Designing a nanobody against a DUF3052 domain-containing protein

The starting design is a 113-residue nanobody (VHH) that sits across a helix and a neighbouring strand of its target, a DUF3052 domain-containing protein from Sphingomonas. All structures and effects described here are predicted by a model, and none has been checked by experiment.

Target sequence: MAADHILAEQLGLKPGIRCWFHNLPEALRARIDADALGIEEQPTATDGLQCAVLCASDSDALRRELTALAPLMATKGIVWILLPVSGGTAELERMDHLAAPVNLVIADTCGFDENWSGTKLIGR

Starting nanobody: DVQLVESGGGLVQPGGSLRLSCAASESINFDSQLAWYRQGPGEQRELVAVILTGGLTIYADSVKGRFTISRDNAKNMVYLLMSNLRPEDTAVYYCNRFFSSPWGQGTQVTVSS

The two are predicted to dock like this:
């Protein structure tokens, strides 16, 4: 209950890393306890982020968020984009189009629960 | 260097069923996402189904409820069970790891009277 080791491992949350979480669904956000995990959670996106996890309401919002976020990421920083499973394969295919303009590539896709999956983006 | 070989395609009547198979040359024992794609005549290749490491499956709207992706890690196999086939499902079907560049030869599925 204090920390969710499975979700933290899936996301790559390790003690000491600088993290930012944005617009996460409550079911996933409730499973992340920054103090218990020992992560340096940032209240806003700041320079040198090592892990960012975000959800956006639509493709235009997501594109804007990634454009603003990408230059703030640390070398080898990881960006997770949360996608609803109900959105089907169309959501997955759009990630290639959204990642390329900001020099990010898809490195992995992971299921977190019955409602949410995530796409892992890393620097080219 | 894992190779993926598709099989199981053929000619089938509308409403019919087929099971496609994808054989891996060696054990898929790392965190791989496995997917089926298809490319119809004059069309771009599209993602049809994906099975994630946790076993969660995601489908294209056009095949949801009719197609089922599954994997058997003991046999190094990925399957696509296709039911209630329609002429629009006519395509070359490819199996691949998500993020993999090389495509196999695929297996042809033709749905026609």
């Amino acid at each position: 209950m204090a920390a969710d080791h499975i979700l933290a491992e899936q996301l790559g949350l390790k003690p000491g890393i600088r993290c930012w979480f944005h617009n996460l669904p409550e079911a996933l956000r409730a499973r992340i306890d920054a103090d218990a995990l020992g992560i340096e959670e940032q209240p806003t996106a700041t320079d040198g982020l090592q892990c960012a996890v975000l959800c956006a309401s639509d493709s235009d919002a997501l594109r804007r968020e990634l454009t603003a976020l990408a230059p703030l990421m640390a070398t080898k920083g990881i960006v997770w984009i949360l996608l609803p499973v109900s959105g089907g394969t169309a959501e997955l295919e759009r990630m290639d189009h959204l990642a390329a303009p900001v020099n990010l590539v898809i490195a992995d896709t992971c299921g977190f629960d019955e409602n949410w999956s995530g796409t892992k983006l890393i620097g080219r | 260097d894992v190779q993926l070989v598709e099989s199981g395609g053929g000619l089938v009547q509308p409403g019919g069923s087929l099971r496609l198979s994808c054989a891996a040359s060696e054990s898929i024992n790392f965190d791989s996402q496995l997917a089926w794609y298809r490319q119809g005549p004059g069309e771009q290749r599209e993602l049809v189904a994906v099975i994630l490491t946790g076993g969660l499956t995601i489908y294209a709207d056009s095949v949801k409820g009719r197609f089922t992706i599954s994997r058997d890690n003991a046999k190094n196999m990925v399957y696509l069970l296709m039911s209630n086939l329609r002429p629009e499902d006519t395509a070359v079907y490819y199996c691949n790891r998500f993020f993999s560049s090389p495509w196999g030869q695929g297996t042809q599925v033709t749905v026609s009277s």

Residues are numbered sequentially along each chain, not by an antibody scheme. On the helix side, the binder's I58 rests against target G88, T89 and L92, and its framework residue L47 against T89, L92 and E93. The binder's backbone hydrogen-bonds to target T89 at L47, Y59 and A60, and to E93 at L47, while its L56 touches V85. Along the strand, binder Q33 hydrogen-bonds to target D108 and the backbone of T109, binder L52 lies on T109, and binder F99 on I106. The binder's F98 spans helix and strand, touching L92 and T109.

Each variant is made from, and compared with, the working design, which is the best one so far.

1. What happens when a CDR2 leucine of the binder is shortened to valine? L56V is expected to help. The leucine lies against target V85, whereas the valine meets G111 on the strand. Glycine leaves the backbone exposed, and a compact nonpolar side chain may fit well against it. V56 enters the working design.

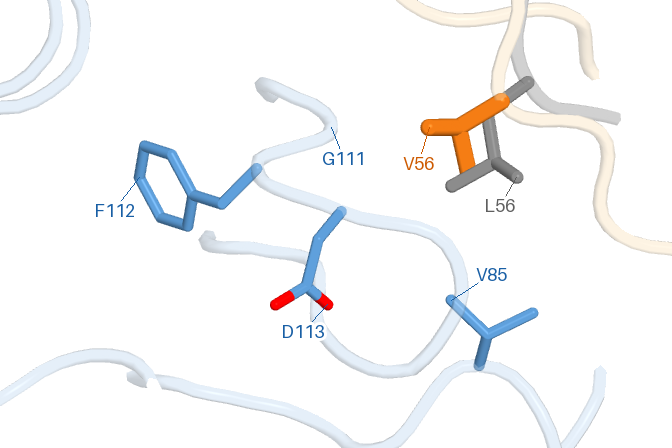
L56V, with the old side chain in gray, the new one in orange, and target V85, G111, F112 and D113 in blue. Only one of the repeated predictions is pictured each time, with dashes for its possible hydrogen bonds; the text follows the consensus of the predictions, so the two can differ.

2. What if a CDR3 phenylalanine becomes arginine? F99R is expected to help greatly. The phenylalanine only rests on target I106. Arginine keeps that contact, forms a salt bridge with target D96, and hydrogen-bonds to T109 and the backbone of L92. Its hydrocarbon stem and charged tip appear to suit a site where nonpolar surface lies beside an acid. R99 is carried forward with V56.

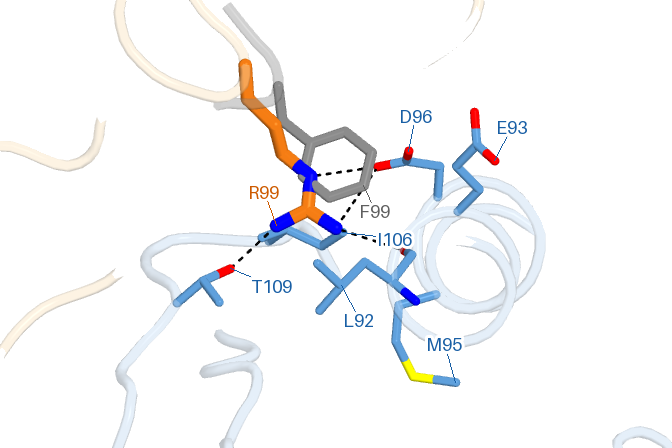
F99R among target L92, E93, M95, D96, I106 and T109.

3. How does a shorter amide fare in CDR1? The change Q33N is expected to help. Asparagine keeps the hydrogen bond to the backbone of target T109, but gives up glutamine's bond to D108 and its packing on T109. Elsewhere, binder V50 comes to touch target L92, and binder I58 leaves V85. The shorter side chain may let the surfaces settle differently, though the contacts alone do not explain the gain. The working design now carries N33, V56 and R99.

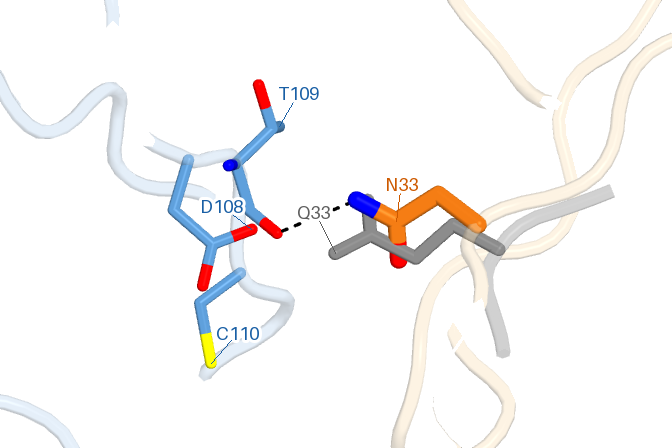
Q33N beside target D108, T109 and C110.

4. What does an aromatic ring do at binder position 52, in CDR2? L52Y is expected to hurt badly. Leucine covers target T109 and G111, and tyrosine extends this to C110 and S117. The binder also gains contacts from L47 to target L92 and from I58 to V85. More contact is therefore no guarantee of a better design, and the ring may sit awkwardly on the strand. L52 stays.

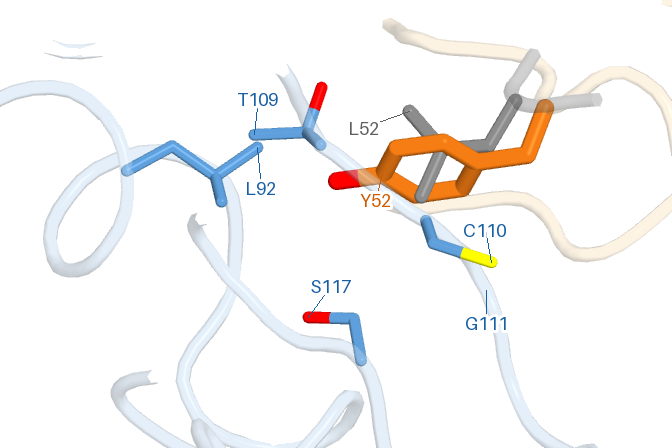
L52Y with target L92, T109, C110, G111 and S117.

5. And a positive charge in the same place? L52R is expected to hurt severely. No reliable pose emerges for this variant, so its contacts cannot be described. Leucine's place against target T109 and G111 may be too sheltered for a long, charged side chain.

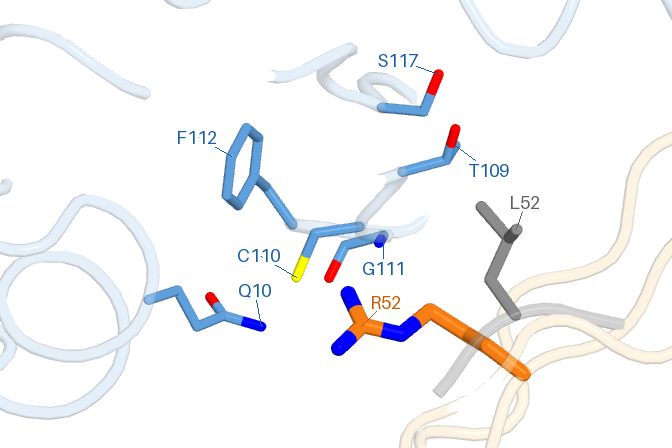
L52R laid onto the earlier design's pose, near target T109, C110, G111 and S117.

6. What follows when the binder's V56 grows to tyrosine? V56Y is expected to hurt a great deal. Valine's contact with target G111 goes, and the tyrosine finds no lasting partner. Binder R99 also loses its hydrogen bonds to target T109 and the L92 backbone, which suggests that bulk here disturbs the fit farther along the interface. V56 is kept.

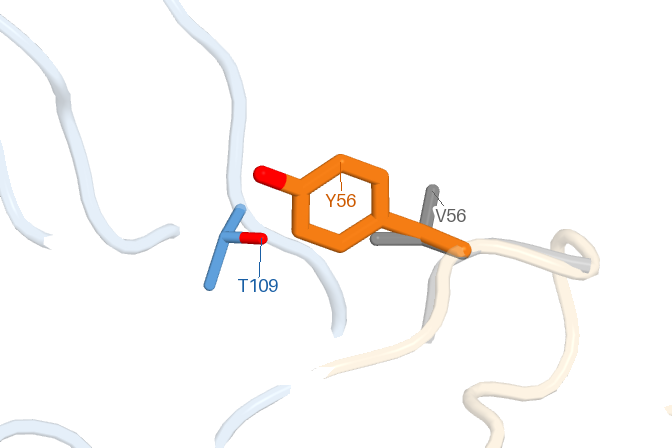
V56Y near target T109, with the old binder laid onto the new pose.

7. How does methionine compare with the binder's asparagine at 33? N33M is expected to hurt substantially. Methionine lies against target T109, but lacks the amide that hydrogen-bonds to its backbone. Binder T53 gains a backbone-to-backbone bond with target G111, while binder V50 parts from L92. Since glutamine and asparagine both bond to the T109 backbone, losing that link is a plausible cause. N33 remains.

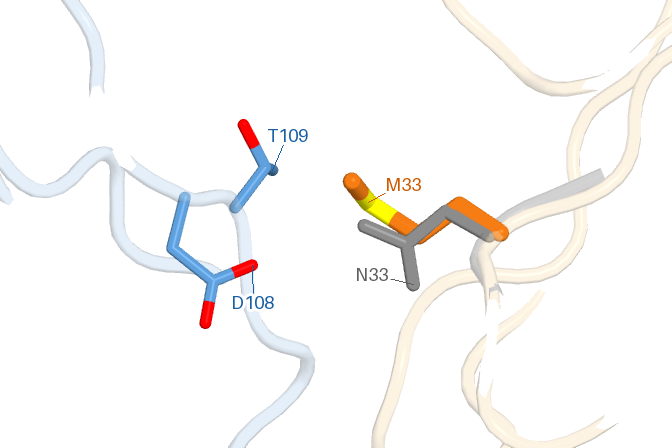
N33M next to target D108 and T109.

8. What comes of removing the hydroxyl from the binder's Y59, in CDR2? Y59F is expected to make little difference. Either residue hydrogen-bonds through its own backbone to the backbone of target T89, a link that does not involve the hydroxyl. The working design retains Y59.

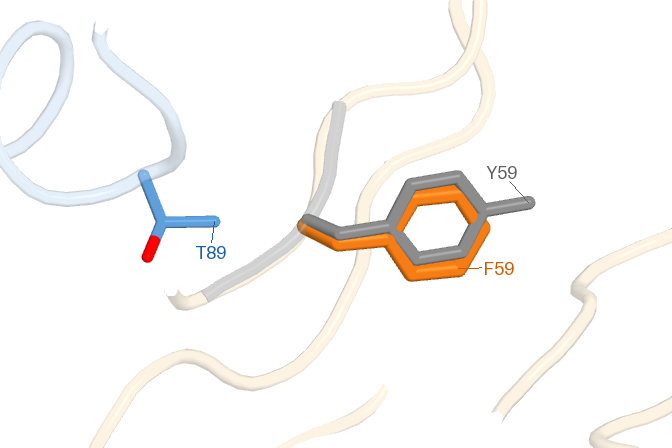
Y59F alongside target T89.

9. What if a neutral amide replaces the CDR3 arginine? R99N is expected to hurt. Asparagine only grazes target I106, and the salt bridge to D96 and the hydrogen bonds to L92 and T109 disappear. The backbone of binder L47 gains bonds to target T89 and E93, while binder V50 loses L92. Short and uncharged, asparagine probably cannot serve arginine's partners, and R99 stays.

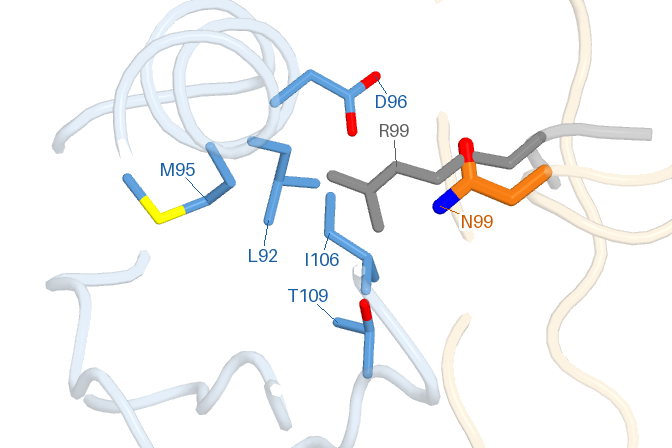
R99N with target L92, M95, D96, I106 and T109.

10. How does a polar side chain do at binder position 50, in CDR2? V50Q is expected to hurt heavily. Valine rests against target L92, but the variant cannot be placed on the target with confidence. A longer amide may crowd this nonpolar spot and shed water without finding a hydrogen-bond partner. V50 is retained.

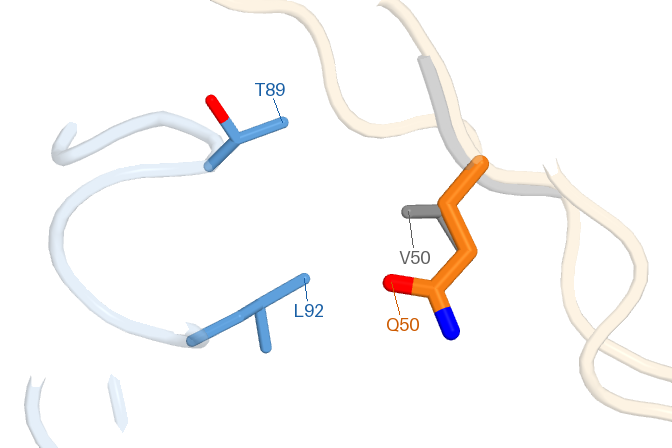
V50Q laid onto the earlier design's pose, by target T89 and L92.

11. What happens when the binder's R99 is cut back to a methyl group? R99A is expected to hurt greatly. Alanine makes no consistent contact with the target, so the links to D96, L92, T109 and I106 all go. This suggests that the value of the position lies in its side chain.

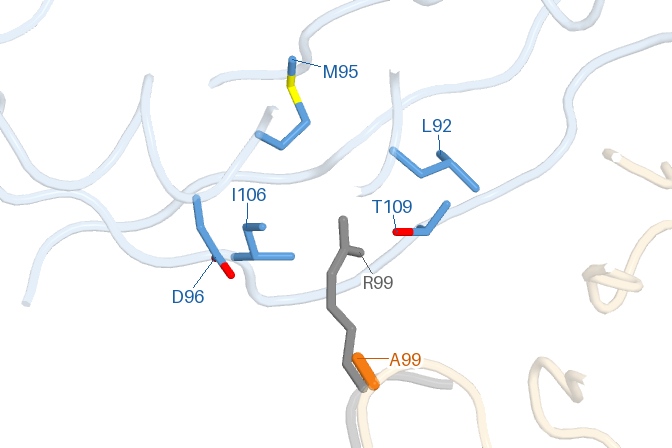
R99A facing target L92, M95, D96, I106 and T109.

12. What about a branched, nonpolar residue there? R99I is expected to hurt badly. Isoleucine touches target I106 and D108, but cannot make arginine's salt bridge or side-chain hydrogen bonds. Binder L47 gains backbone bonds to target T89 and E93, and binder V50 comes away from L92. Nonpolar contact alone seems a poor substitute for arginine's polar links.

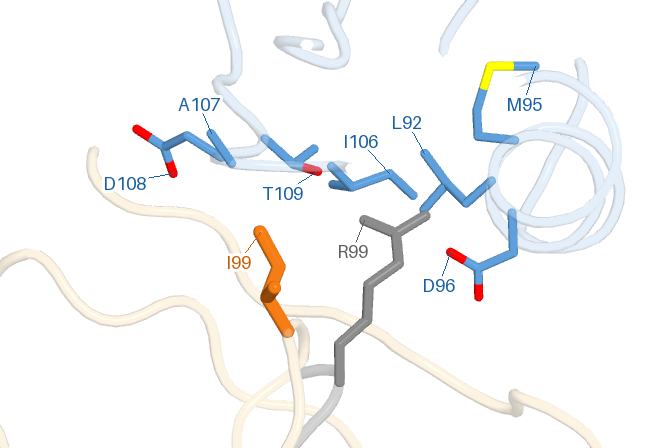
R99I amid target L92, D96, I106, D108 and T109.

13. How does a ring with a hydroxyl fare at binder position 99? The change R99Y is expected to hurt severely. Tyrosine preserves the contact with target I106 and the hydrogen bond to the L92 backbone, but lacks the bridge to D96 and the bond to T109. Binder L47 adds contact with target L92 and backbone bonds to T89 and E93. So large a loss despite the partial match suggests that the D96 and T109 links matter.

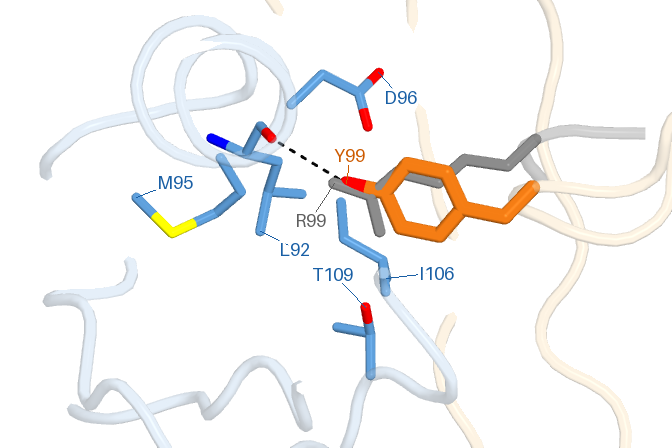
R99Y set against target L92, M95, D96, I106 and T109.

14. And histidine, with its smaller polar ring? R99H is expected to hurt. Of arginine's target partners it keeps only I106. Binder L47 gains the same contacts as in the tyrosine variant, and binder V50 loses target L92. Histidine is shorter and usually neutral, so it probably pairs poorly with D96. The contacts do not explain why histidine and asparagine cost less than tyrosine.

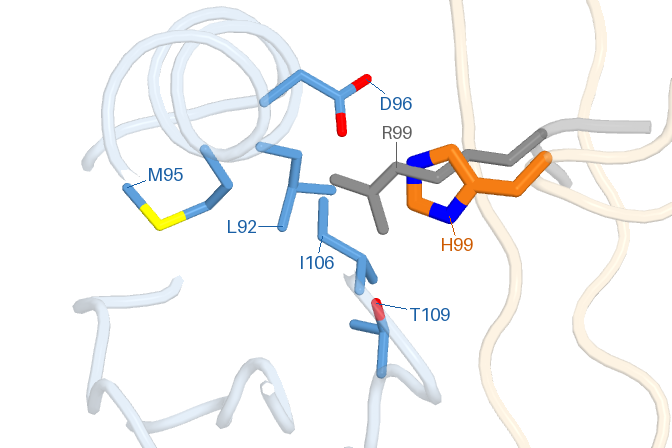
R99H near target L92, M95, D96, I106 and T109.

15. What does a small hydroxyl side chain do in place of the binder's R99? R99S is expected to hurt a great deal. Serine holds no stable contact with the target, presumably because it falls short of D96, L92, T109 and I106. Binder L47 picks up a backbone bond to target T89, and binder V50 separates from L92. The working design keeps R99.

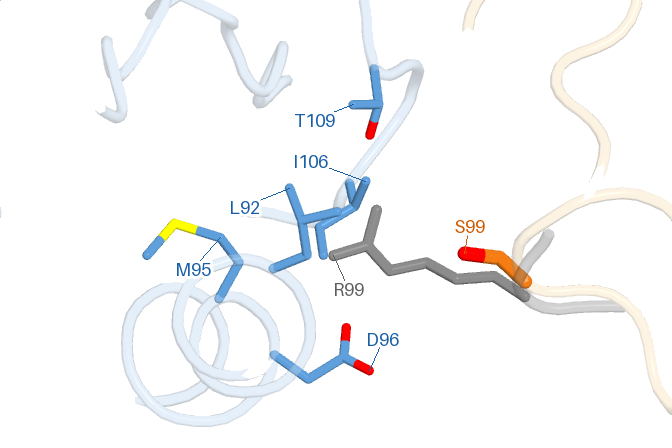
R99S shown with target L92, M95, D96, I106 and T109.

16. What if the binder's V56 becomes a polar residue of similar size? V56N is expected to hurt substantially. In place of valine's contact with target G111, asparagine hydrogen-bonds to D108 and the T109 backbone, and the nanobody shifts. Binder N33 moves its bond from the backbone of target T109 to that of I106, and binder L52 leaves T109 for I106 and D108. The binder's framework K64 loses its bond to the backbone of target S86. The new bonds seem to come at the price of a poorer overall seating, and V56 stays.

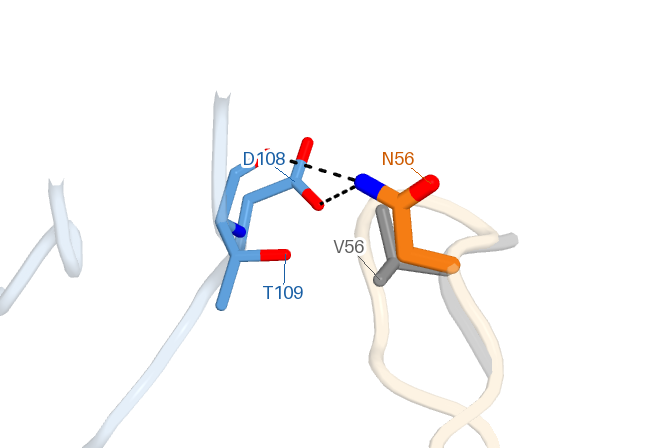
V56N by target D108 and T109, with the old binder laid onto the new pose.

17. How does a negative charge fare at binder position 52? L52E is expected to hurt heavily. Leucine lies on target T109 and G111, whereas the variant's placement is too uncertain to yield contacts. Together with the tyrosine and arginine variants, this suggests a preference for a medium-sized, nonpolar side chain here.

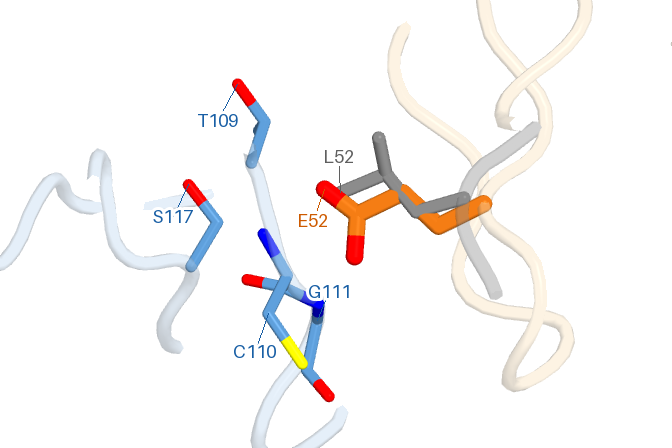
L52E laid onto the earlier design's pose, with target T109, C110, G111 and S117.

18. What follows from arginine at binder position 56? V56R is expected to hurt greatly. Valine sits on target G111, but no dependable pose is found with arginine, even though the target's acidic D113 and E114 are nearby. The variants at this position point to a need for a side chain that is both small and nonpolar. The working design is unchanged.

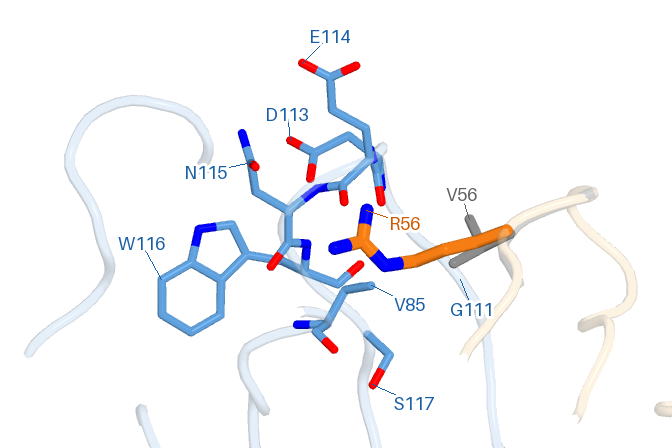
V56R laid onto the earlier design's pose, near target V85, G111, D113 and E114.

19. What happens when a CDR1 phenylalanine becomes serine? F30S is expected to be about neutral. Neither side chain stays in touch with the target, which probably explains why so large a chemical change matters so little. The binder keeps F30.

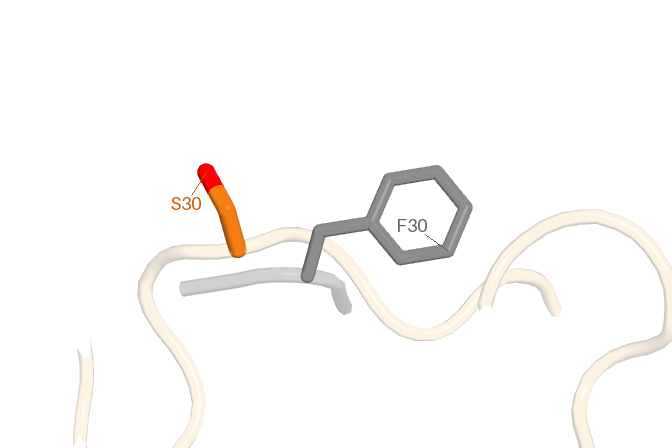
F30S, with no target residue close enough to be drawn.

The best design overall combines Q33N, L56V and F99R. It is predicted to be far better than the start, and its interface is modelled with confidence.

Final nanobody: DVQLVESGGGLVQPGGSLRLSCAASESINFDSNLAWYRQGPGEQRELVAVILTGGVTIYADSVKGRFTISRDNAKNMVYLLMSNLRPEDTAVYYCNRFRSSPWGQGTQVTVSS

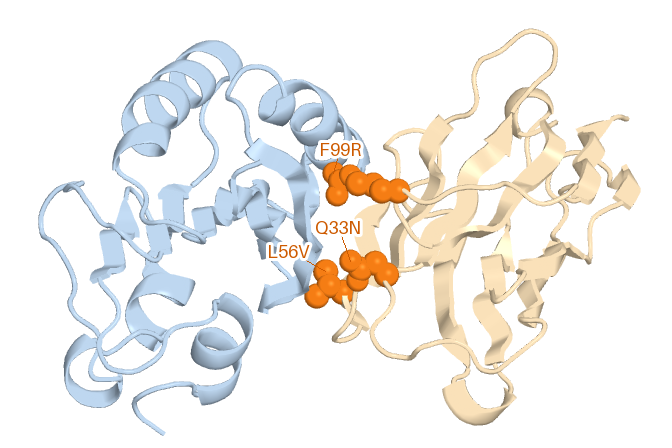
The whole final complex, with the target pale blue, the binder pale orange, and the side chains that differ from the start as orange spheres.

The predictions favor a binder that holds the target's helix and strand together. Binder position 99 does best with arginine, which lies on target I106, pairs with D96, and hydrogen-bonds to T109 and the L92 backbone. None of the small, neutral polar, branched or aromatic alternatives tried matches it. Binder position 33 favors a short amide that bonds to the backbone of target T109.

Around these polar links, the predictions favor modest nonpolar side chains in CDR2: V50 on target L92, L52 on target T109 and G111, and V56 on G111. The binder's L47, I58, K64 and F98 also contact the target, but no variant tests them. Position 59 bonds through its backbone and tolerates phenylalanine, while position 30 lies off the interface and tolerates serine. The changes to avoid, by these predictions, are rings or charges at 52 and 56, amides at 50 and 56, methionine at 33, and giving up the arginine at 99.